Reading a nanobody interface on a sulfurtransferase

The surface covered on this target, a sulfurtransferase from Oceanospirillaceae, is made of helices and neighbouring loops, with nonpolar side chains lying among polar and charged ones. All structures and changes in binding described here come from computation, not experiment.

Target sequence, possibly one domain of the protein: MTSIKTIQCEDVPALLAQHDTLILDCRDLGDYRNGHMDGAMHSHDDLVEGLIRRGDKSRTMLIYCYSDHRSEHLTEFFTGFGFGSVYNLAGGYNRWQQQGQESGHG

Starting nanobody: EVQLVESGGGLVQAGGSLRLSCAASGFTVSSNTMGWYRQAPGKQRVVVASIFSDGTPLIANSVKGRFTISRDNAKNTVYLQMNSLKPEDTAVYYCARGDFSGGGDDYSWGQGTQVTVSS

A model of the two together, with the target as the first chain:
């Protein structure tokens, strides 16, 4: 089945430990600057274009937004242009913050 | 306010060609990444082509060599030229504005245009 790869917050640490993972935050720039996942880059257009045109398509990617469809679309976008390991974060940054607050381990 | 209207779909025999159009209003296509996506029955929507704000096109591997994307900035319109069509290309085709920075409006979709390729 060809579907969007989705990862739960609890599985993210294992993904990051096993791969050289590029993390993209597709929320508004202001919100990105106020707080984001450690190591995440903002998915501004120049970055996205550069990744599609010149990026190493074997790299693992983790993409998140607030909690809506935008990160799914960006995941589809990269997958469609040949990135083989693109994951969408289930529940986005909103759930990530809840998980970090509730678990105390982040 | 923001609208994307796809047109040009229809029934075509395998090996044939179609040209899809996406007329945009409420924003300027040349200031945005624009894309064409398709969704076949029971499948996920996937990208087939994109054109970046600087005019650089990118074609998905699944249709490379058969589809091309272009735009006419004066008409605020994006095109998808589809050649050597196959039954596997049967889908609803959508035009979309890509705003990957999150600094603009919500991701916008058109209503879609049906393309049906008969064998």
């Amino acid at each position: 089945m060809t579907s969007i790869k989705t990862i739960q917050c609890e599985d993210v640490p294992a993904l990051l430990a096993q791969h050289d993972t590029l993390i993209l935050d597709c929320r508004d720039l202001g919100d990105y600057r106020n707080g984001h996942m450690d190591g995440a880059m903002h998915s501004h257009d120049d970055l996205v274009e550069g990744l599609i045109r010149r990026g190493d398509k074997s790299r693992t990617m983790l993409i998140y937004c607030y909690s809506d469809h935008r990160s799914e679309h960006l995941t589809e976008f990269f997958t469609g242009f040949g990135f083989g390991s693109v994951y969408n974060l289930a529940g986005g940054y909103n759930r990530w913050q809840q998980q970090g607050q509730e678990s105390g381990h982040g | 306010e923001v609208q994307l209207v796809e047109s040009g779909g229809g029934l075509v025999q395998a090996g044939g060609s179609l040209r899809l159009s996406c007329a945009a209003s409420g924003f300027t296509v040349s200031s945005n990444t624009m894309g064409w996506y398709r969704q076949a029955p029971g499948k996920q929507r996937v990208v087939v082509a994109s054109i970046f704000s600087d005019g650089t096109p990118l074609i998905a591997n699944s249709v490379k060599g058969r589809f091309t994307i272009s735009r006419d900035n004066a008409k605020n319109t994006v095109y998808l030229q589809m050649n050597s069509l196959k039954p596997e290309d049967t889908a609803v085709y959508y035009c979309a504005r890509g705003d990957f920075s999150g600094g603009g409006d919500d991701y916008s979709w058109g209503q879609g245009t049906q393309v049906t390729v008969s064998s």

Numbering is sequential along each chain and follows no antibody scheme. Each variant is made from the running best and compared with it, beginning with the starting nanobody, which has no reliable modelled position on the target.

What happens when the binder's CDR3 takes the replacement Asp105 to Leu?

Result: Computed binding stays about the same, and Asp105 is retained. Leucine exchanges a negative charge for a nonpolar branch, but neither version is placed with confidence, so their contacts cannot be compared.

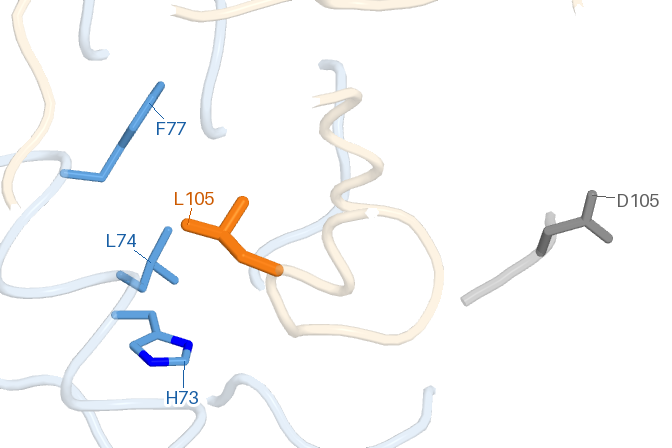
Asp105 to Leu, with the old binder overlaid on the new pose, shows the old side chain in gray, the new in orange, and target His73, Leu74 and Phe77 in blue. In every panel, a dashed line is a polar contact in that particular model; the discussion ignores those that don't recur across predictions.

How do Pro57 to Thr and Leu58 to Ile fare together in CDR2?

Result: The pair outperforms the start in silico and becomes the running best. The binder now has a defined pose, with Ile58 against the target's nonpolar Ile52 and Phe81. Thr57 makes no consistent contact, though removing proline may free the backbone. This variant cannot separate their contributions.

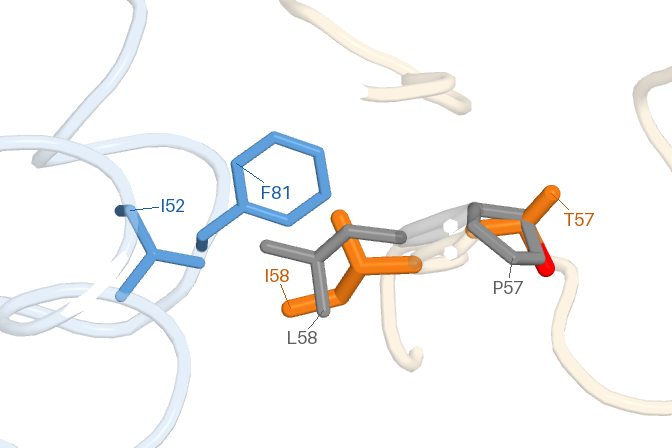
Pro57 to Thr and Leu58 to Ile, with target Ile52 and Phe81.

What follows from Phe100 to His in CDR3?

Result: Computed binding drops sharply. Phe100 lies against target Asp45, Val48, Leu74 and Phe77, and its backbone hydrogen-bonds to Ser43. With histidine, the pose becomes uncertain. A smaller, more polar ring probably suits this largely hydrophobic site poorly.

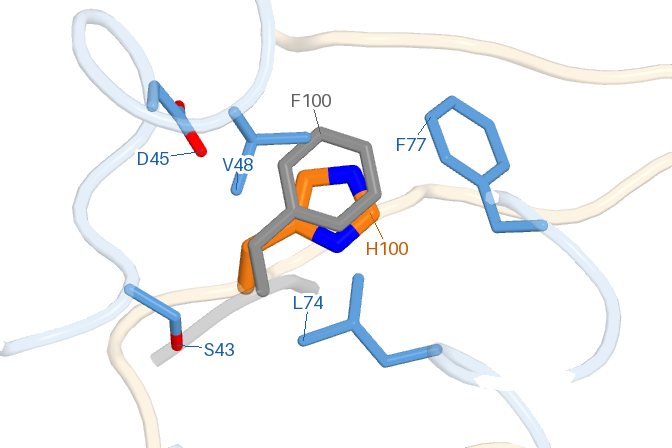
Phe100 to His, with target Ser43, Asp45, Val48, Leu74 and Phe77.

Does Thr33 to Val in CDR1 change the prediction?

Result: It is predicted to be tolerated, with no clear gain, so Thr33 stays. Threonine grazes target Phe77, and valine grazes Asp45. Elsewhere, binder Val47, Ile58 and Ala60 gain contacts, while Phe52 leaves target Ile52 and Asp54 loses a salt bridge to target Arg53. These shifts may cancel.

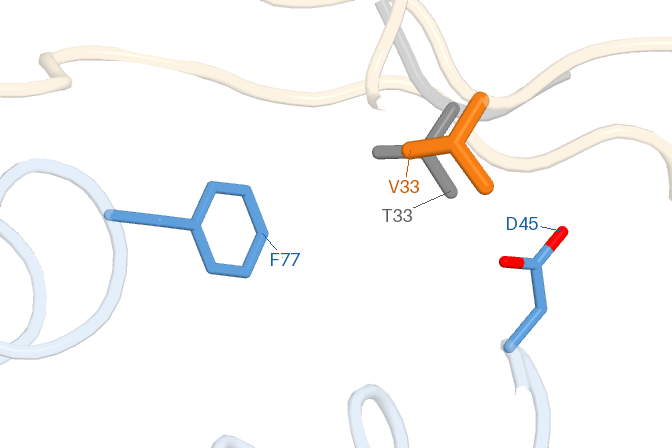
Thr33 to Val, with target Asp45 and Phe77.

How does Tyr107 to Met in CDR3 compare?

Result: This variant is a poorer predicted binder. Tyrosine rests against target Arg70 and His73 and hydrogen-bonds to the latter, whereas the methionine variant has no dependable pose. A flexible chain probably cannot stand in for the flat ring and its polar group.

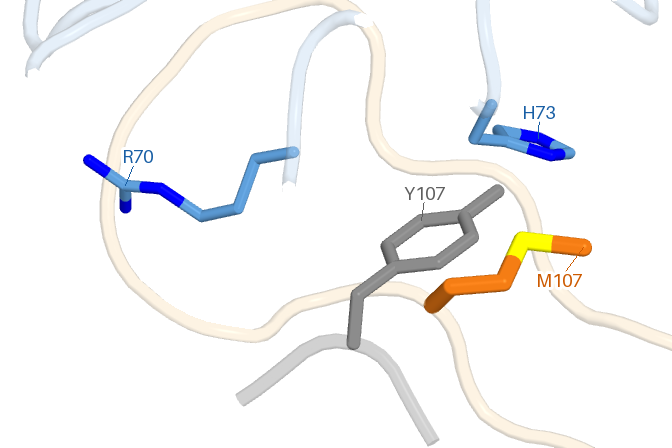
Tyr107 to Met, with target Arg70 and His73.

What is the effect of Phe52 to His in CDR2?

Result: The variant underperforms by a wide margin in silico. Phe52 contacts target Glu49 and Ile52, and with histidine the binder is no longer reliably placed. Histidine keeps a ring, but may offer too little nonpolar surface.

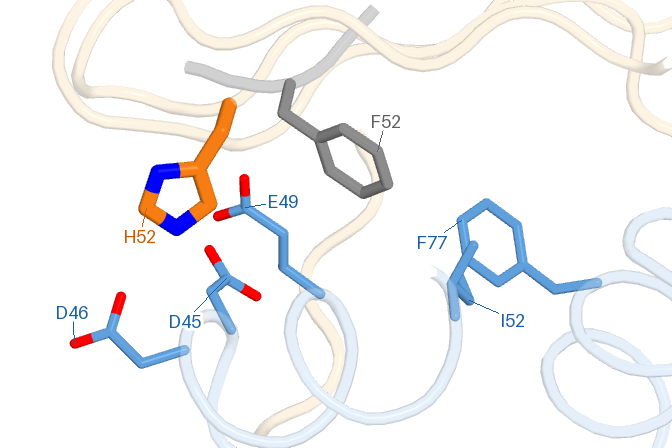
Phe52 to His, with target Asp45, Asp46, Glu49, Ile52 and Phe77.

Where does Phe100 to Asp leave the design?

Result: The replacement is predicted to be severely damaging. No trustworthy pose remains to replace the ring's packing. Aspartate would bring a negative charge among the target's Val48, Leu74 and Phe77 and near its acidic Asp45, which is likely to be costly.

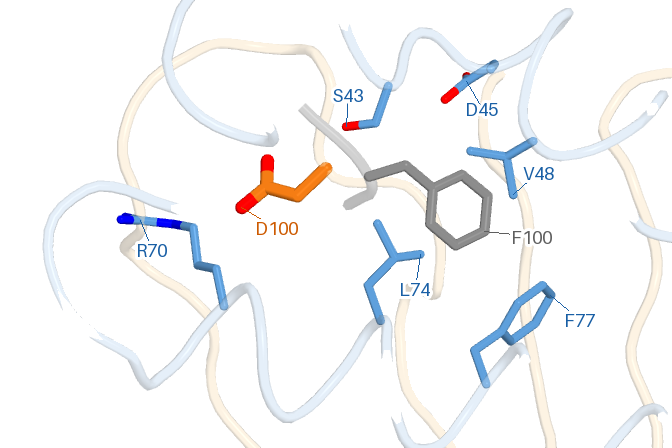
Phe100 to Asp, overlaid on the earlier pose, with target Asp45, Val48, Leu74 and Phe77.

What does Gly103 to Pro do in CDR3?

Result: Computed binding goes up, and Pro103 joins the running best. Glycine only brushes target Asp28, while proline packs against it, and binder Asp105 gains a contact with target Cys65. The proline ring adds surface and may also hold the loop in a suitable shape.

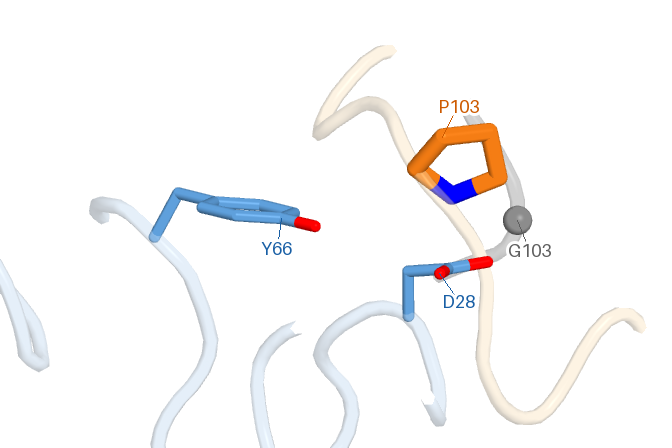
Gly103 to Pro, with target Asp28 and Tyr66.

On this background, how does Phe100 to Asn fare?

Result: It is a far poorer predicted binder. The ring's contacts with target Val48, Leu74 and Phe77 give way to an uncertain pose. Because asparagine is neutral, charge alone is unlikely to explain the aspartate result, and lost hydrophobic packing fits both.

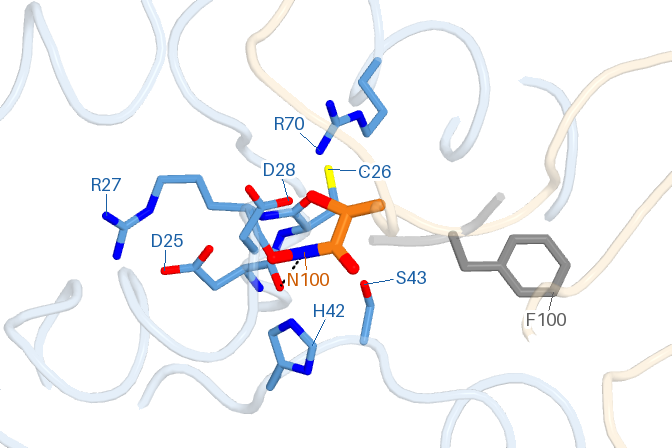
Phe100 to Asn, with target Cys26, Asp28, His42, Ser43 and Arg70.

What happens with Ile58 to Leu, which restores a starting CDR2 residue?

Result: Computed binding is essentially unchanged, and Ile58 is kept. Both isomers lie against target Ile52 and Phe81. This suggests that Pro57 to Thr mattered more in the earlier pair, although Pro103 has since altered the background.

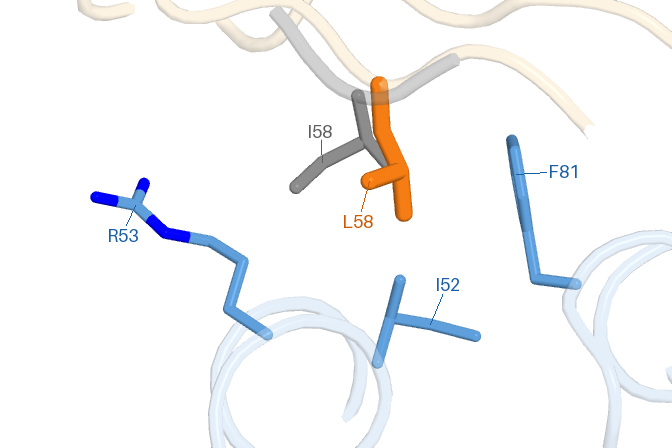
Ile58 to Leu, with target Ile52, Arg53 and Phe81.

How does the design respond to Ser101 to Phe in CDR3?

Result: Computed binding falls steeply. Serine fits against Cys26 and His42 in the target's loops, while the phenylalanine variant cannot be placed reliably. There is probably too little room for a bulky ring.

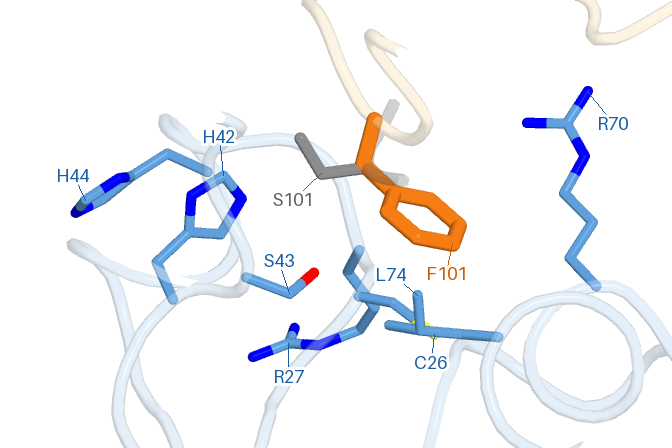
Ser101 to Phe, with target Cys26, Arg27, His42, Ser43 and His44.

What comes of Thr33 to Tyr in CDR1?

Result: The variant is about level in silico and is not carried forward. In the running best, Thr33 now hydrogen-bonds to target Glu49, while tyrosine leans on Phe77 instead. Binder Asp105 and Asp106 gain hydrogen bonds, but Val47, Ser50 and Ile58 lose some packing, apparently an even trade.

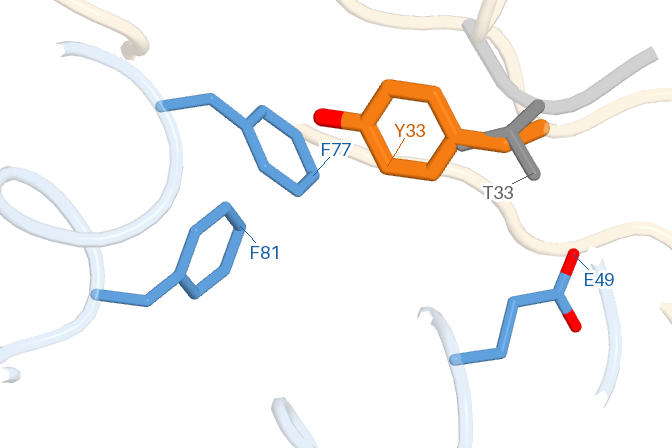
Thr33 to Tyr, with target Glu49, Phe77 and Phe81.

How does Phe100 to Leu compare with the running best?

Result: It underperforms heavily in silico. Although leucine is hydrophobic, it yields no convincing pose. The site formed by target Asp45, Val48, Leu74 and Phe77 seems to need the size and flat shape of phenylalanine as well as its nonpolar character.

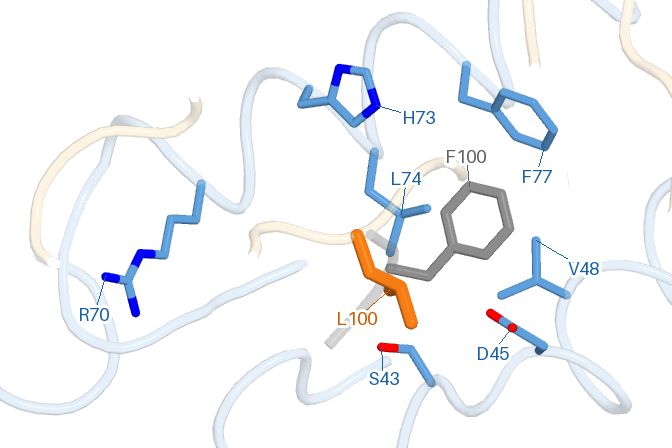
Phe100 to Leu, with target Asp45, Val48, Leu74 and Phe77.

What is predicted for Phe52 to Ile in CDR2?

Result: Computed binding is much lower. Phe52 at this stage spans target Glu49, Ile52 and Arg53, and isoleucine leaves the pose in doubt. Taken with histidine, this suggests that neither a ring nor hydrophobicity is enough alone.

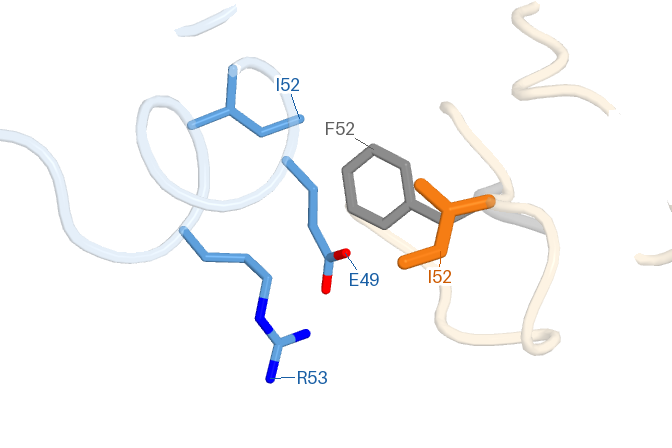
Phe52 to Ile, with target Glu49, Ile52 and Arg53.

And what of Phe52 to Glu?

Result: This replacement is predicted to be highly damaging. The ring that covers target Ile52 is gone, and no reliable pose emerges. Glutamate could in principle pair with target Arg53, but lost packing and repulsion from Glu49 plausibly outweigh that.

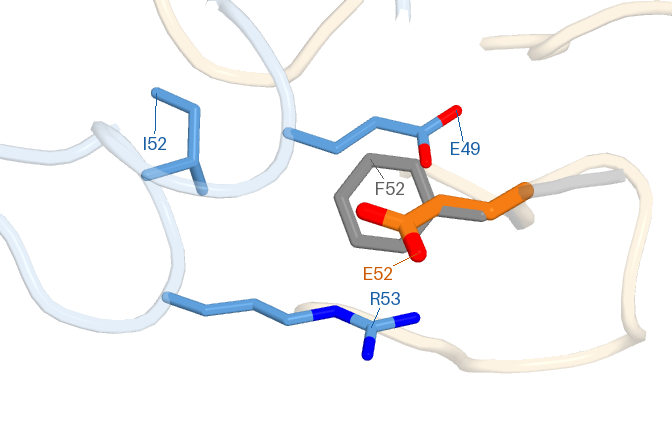
Phe52 to Glu, overlaid on the earlier pose, with target Glu49, Ile52 and Arg53.

What does Ser101 to Arg do in CDR3?

Result: The variant is a much poorer predicted binder. Arginine forms a salt bridge with target Asp28 in place of serine's contacts with Cys26 and His42. However, binder Asp99 loses its salt bridge and backbone hydrogen bond to target Arg70, and Gly102 loses its backbone bond to target Cys26. As with phenylalanine, bulk here appears to displace the loop.

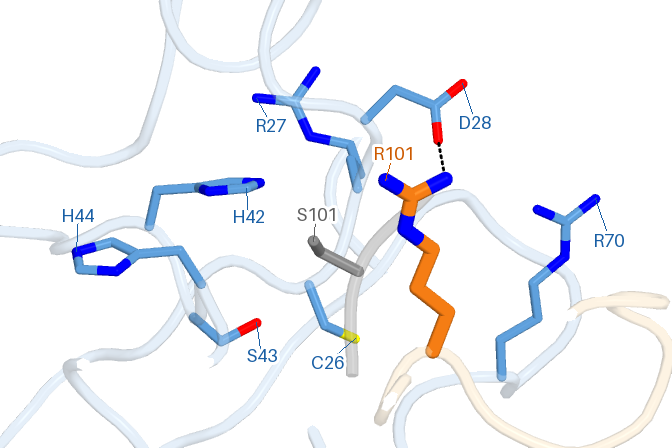
Ser101 to Arg, with target Cys26, Asp28, His42 and Arg70.

How does the neighbouring replacement Gly102 to Glu fare?

Result: Computed binding goes down a long way. Glycine makes backbone-to-backbone hydrogen bonds with target Cys26 and Asp28, whereas the glutamate variant has no secure placement. So close an approach may leave no space for a side chain, especially an acidic one beside Asp28.

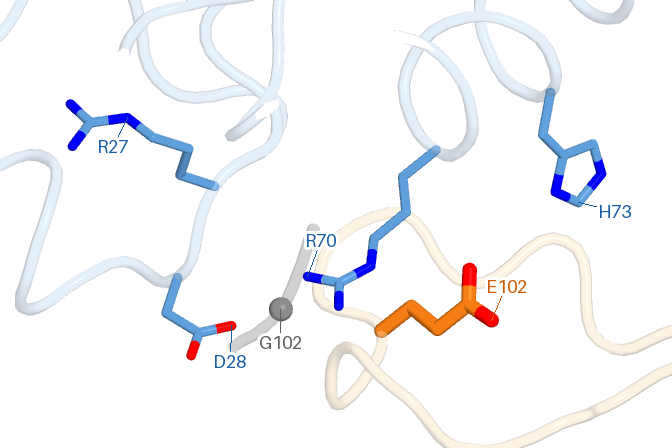
Gly102 to Glu, with target Arg27, Asp28, Arg70 and His73.

What is the effect of Tyr107 to Trp in CDR3?

Result: It is predicted to be advantageous and enters the running best. Tryptophan gives up tyrosine's hydrogen bond to target His73 but still packs there, and also reaches Leu74 and Phe77. Broader aromatic coverage probably helps, consistent with the methionine result. Among other shifts, binder Phe52 exchanges target Arg53 for Phe77, Thr33 loses its bond to target Glu49, and binder Asp54 comes close to that same acidic residue.

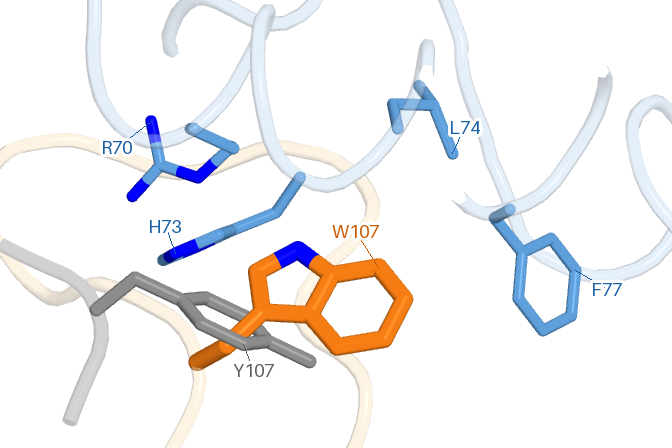
Tyr107 to Trp, with target Arg70, His73, Leu74 and Phe77.

What follows from Asp54 to Thr in CDR2?

Result: The variant is a better predicted binder and is kept. Aspartate sits near the like charge of target Glu49, while neutral threonine hydrogen-bonds to it and packs against it. Turning repulsion into attraction likely outweighs the loss of binder Ile58's contact with target Arg53 and Ser101's hydrogen bond to target Ser43.

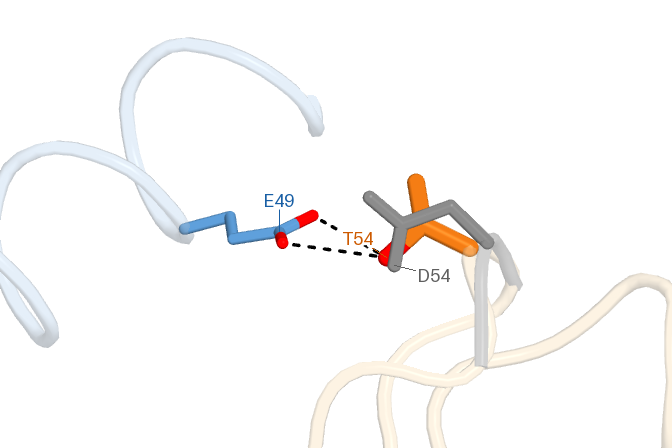
Asp54 to Thr, with target Glu49.

The overall best design carries Asp54 to Thr, Pro57 to Thr, Leu58 to Ile, Gly103 to Pro and Tyr107 to Trp. It far outperforms the start in silico, and its interface is modelled with confidence.

Final sequence: EVQLVESGGGLVQAGGSLRLSCAASGFTVSSNTMGWYRQAPGKQRVVVASIFSTGTTIIANSVKGRFTISRDNAKNTVYLQMNSLKPEDTAVYYCARGDFSGPGDDWSWGQGTQVTVSS

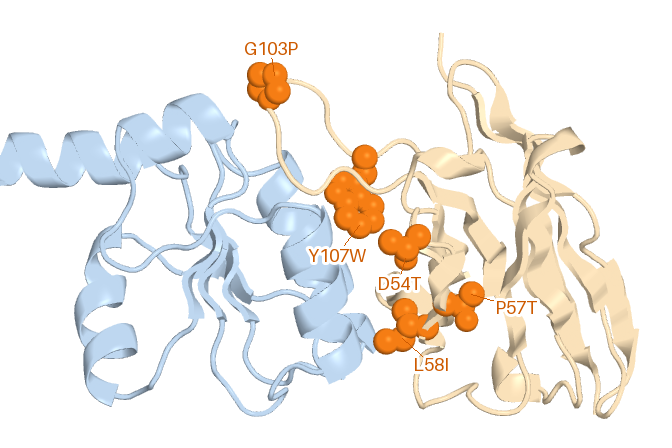
The whole final complex, with the target in pale blue, the binder in pale orange, and side chains that differ from the start as orange spheres.

Against this target, the predictions favor large aromatic side chains on the helical surface. Binder Phe100 covers target Val48, Leu74 and Phe77, Phe52 covers Glu49, Ile52 and Phe77, and Trp107 covers His73, Leu74 and Phe77. Either isoleucine or leucine serves at binder position 58, against target Ile52 and Phe81. The framework extends the modelled interface, with Val47 on target Phe81 and Arg45 paired with target Glu76, though neither position is varied.

Along the target's loops, the predictions favor a compact CDR3: small Ser101, Gly102 bonding through its backbone, and Pro103 against target Asp28, with nearby Asp99 paired to target Arg70. In CDR2 they favor a neutral hydrogen-bonding residue at 54, facing target Glu49, and possibly threonine over proline at 57. Binder position 33 accepts threonine, valine or tyrosine.

For computed binding, the changes to avoid are smaller or more polar replacements for Phe52 and Phe100, loss of the aromatic ring at 107, bulk at 101 even when it offers a salt bridge, and acidic side chains at 54 or 102, beside the target's own negative charges.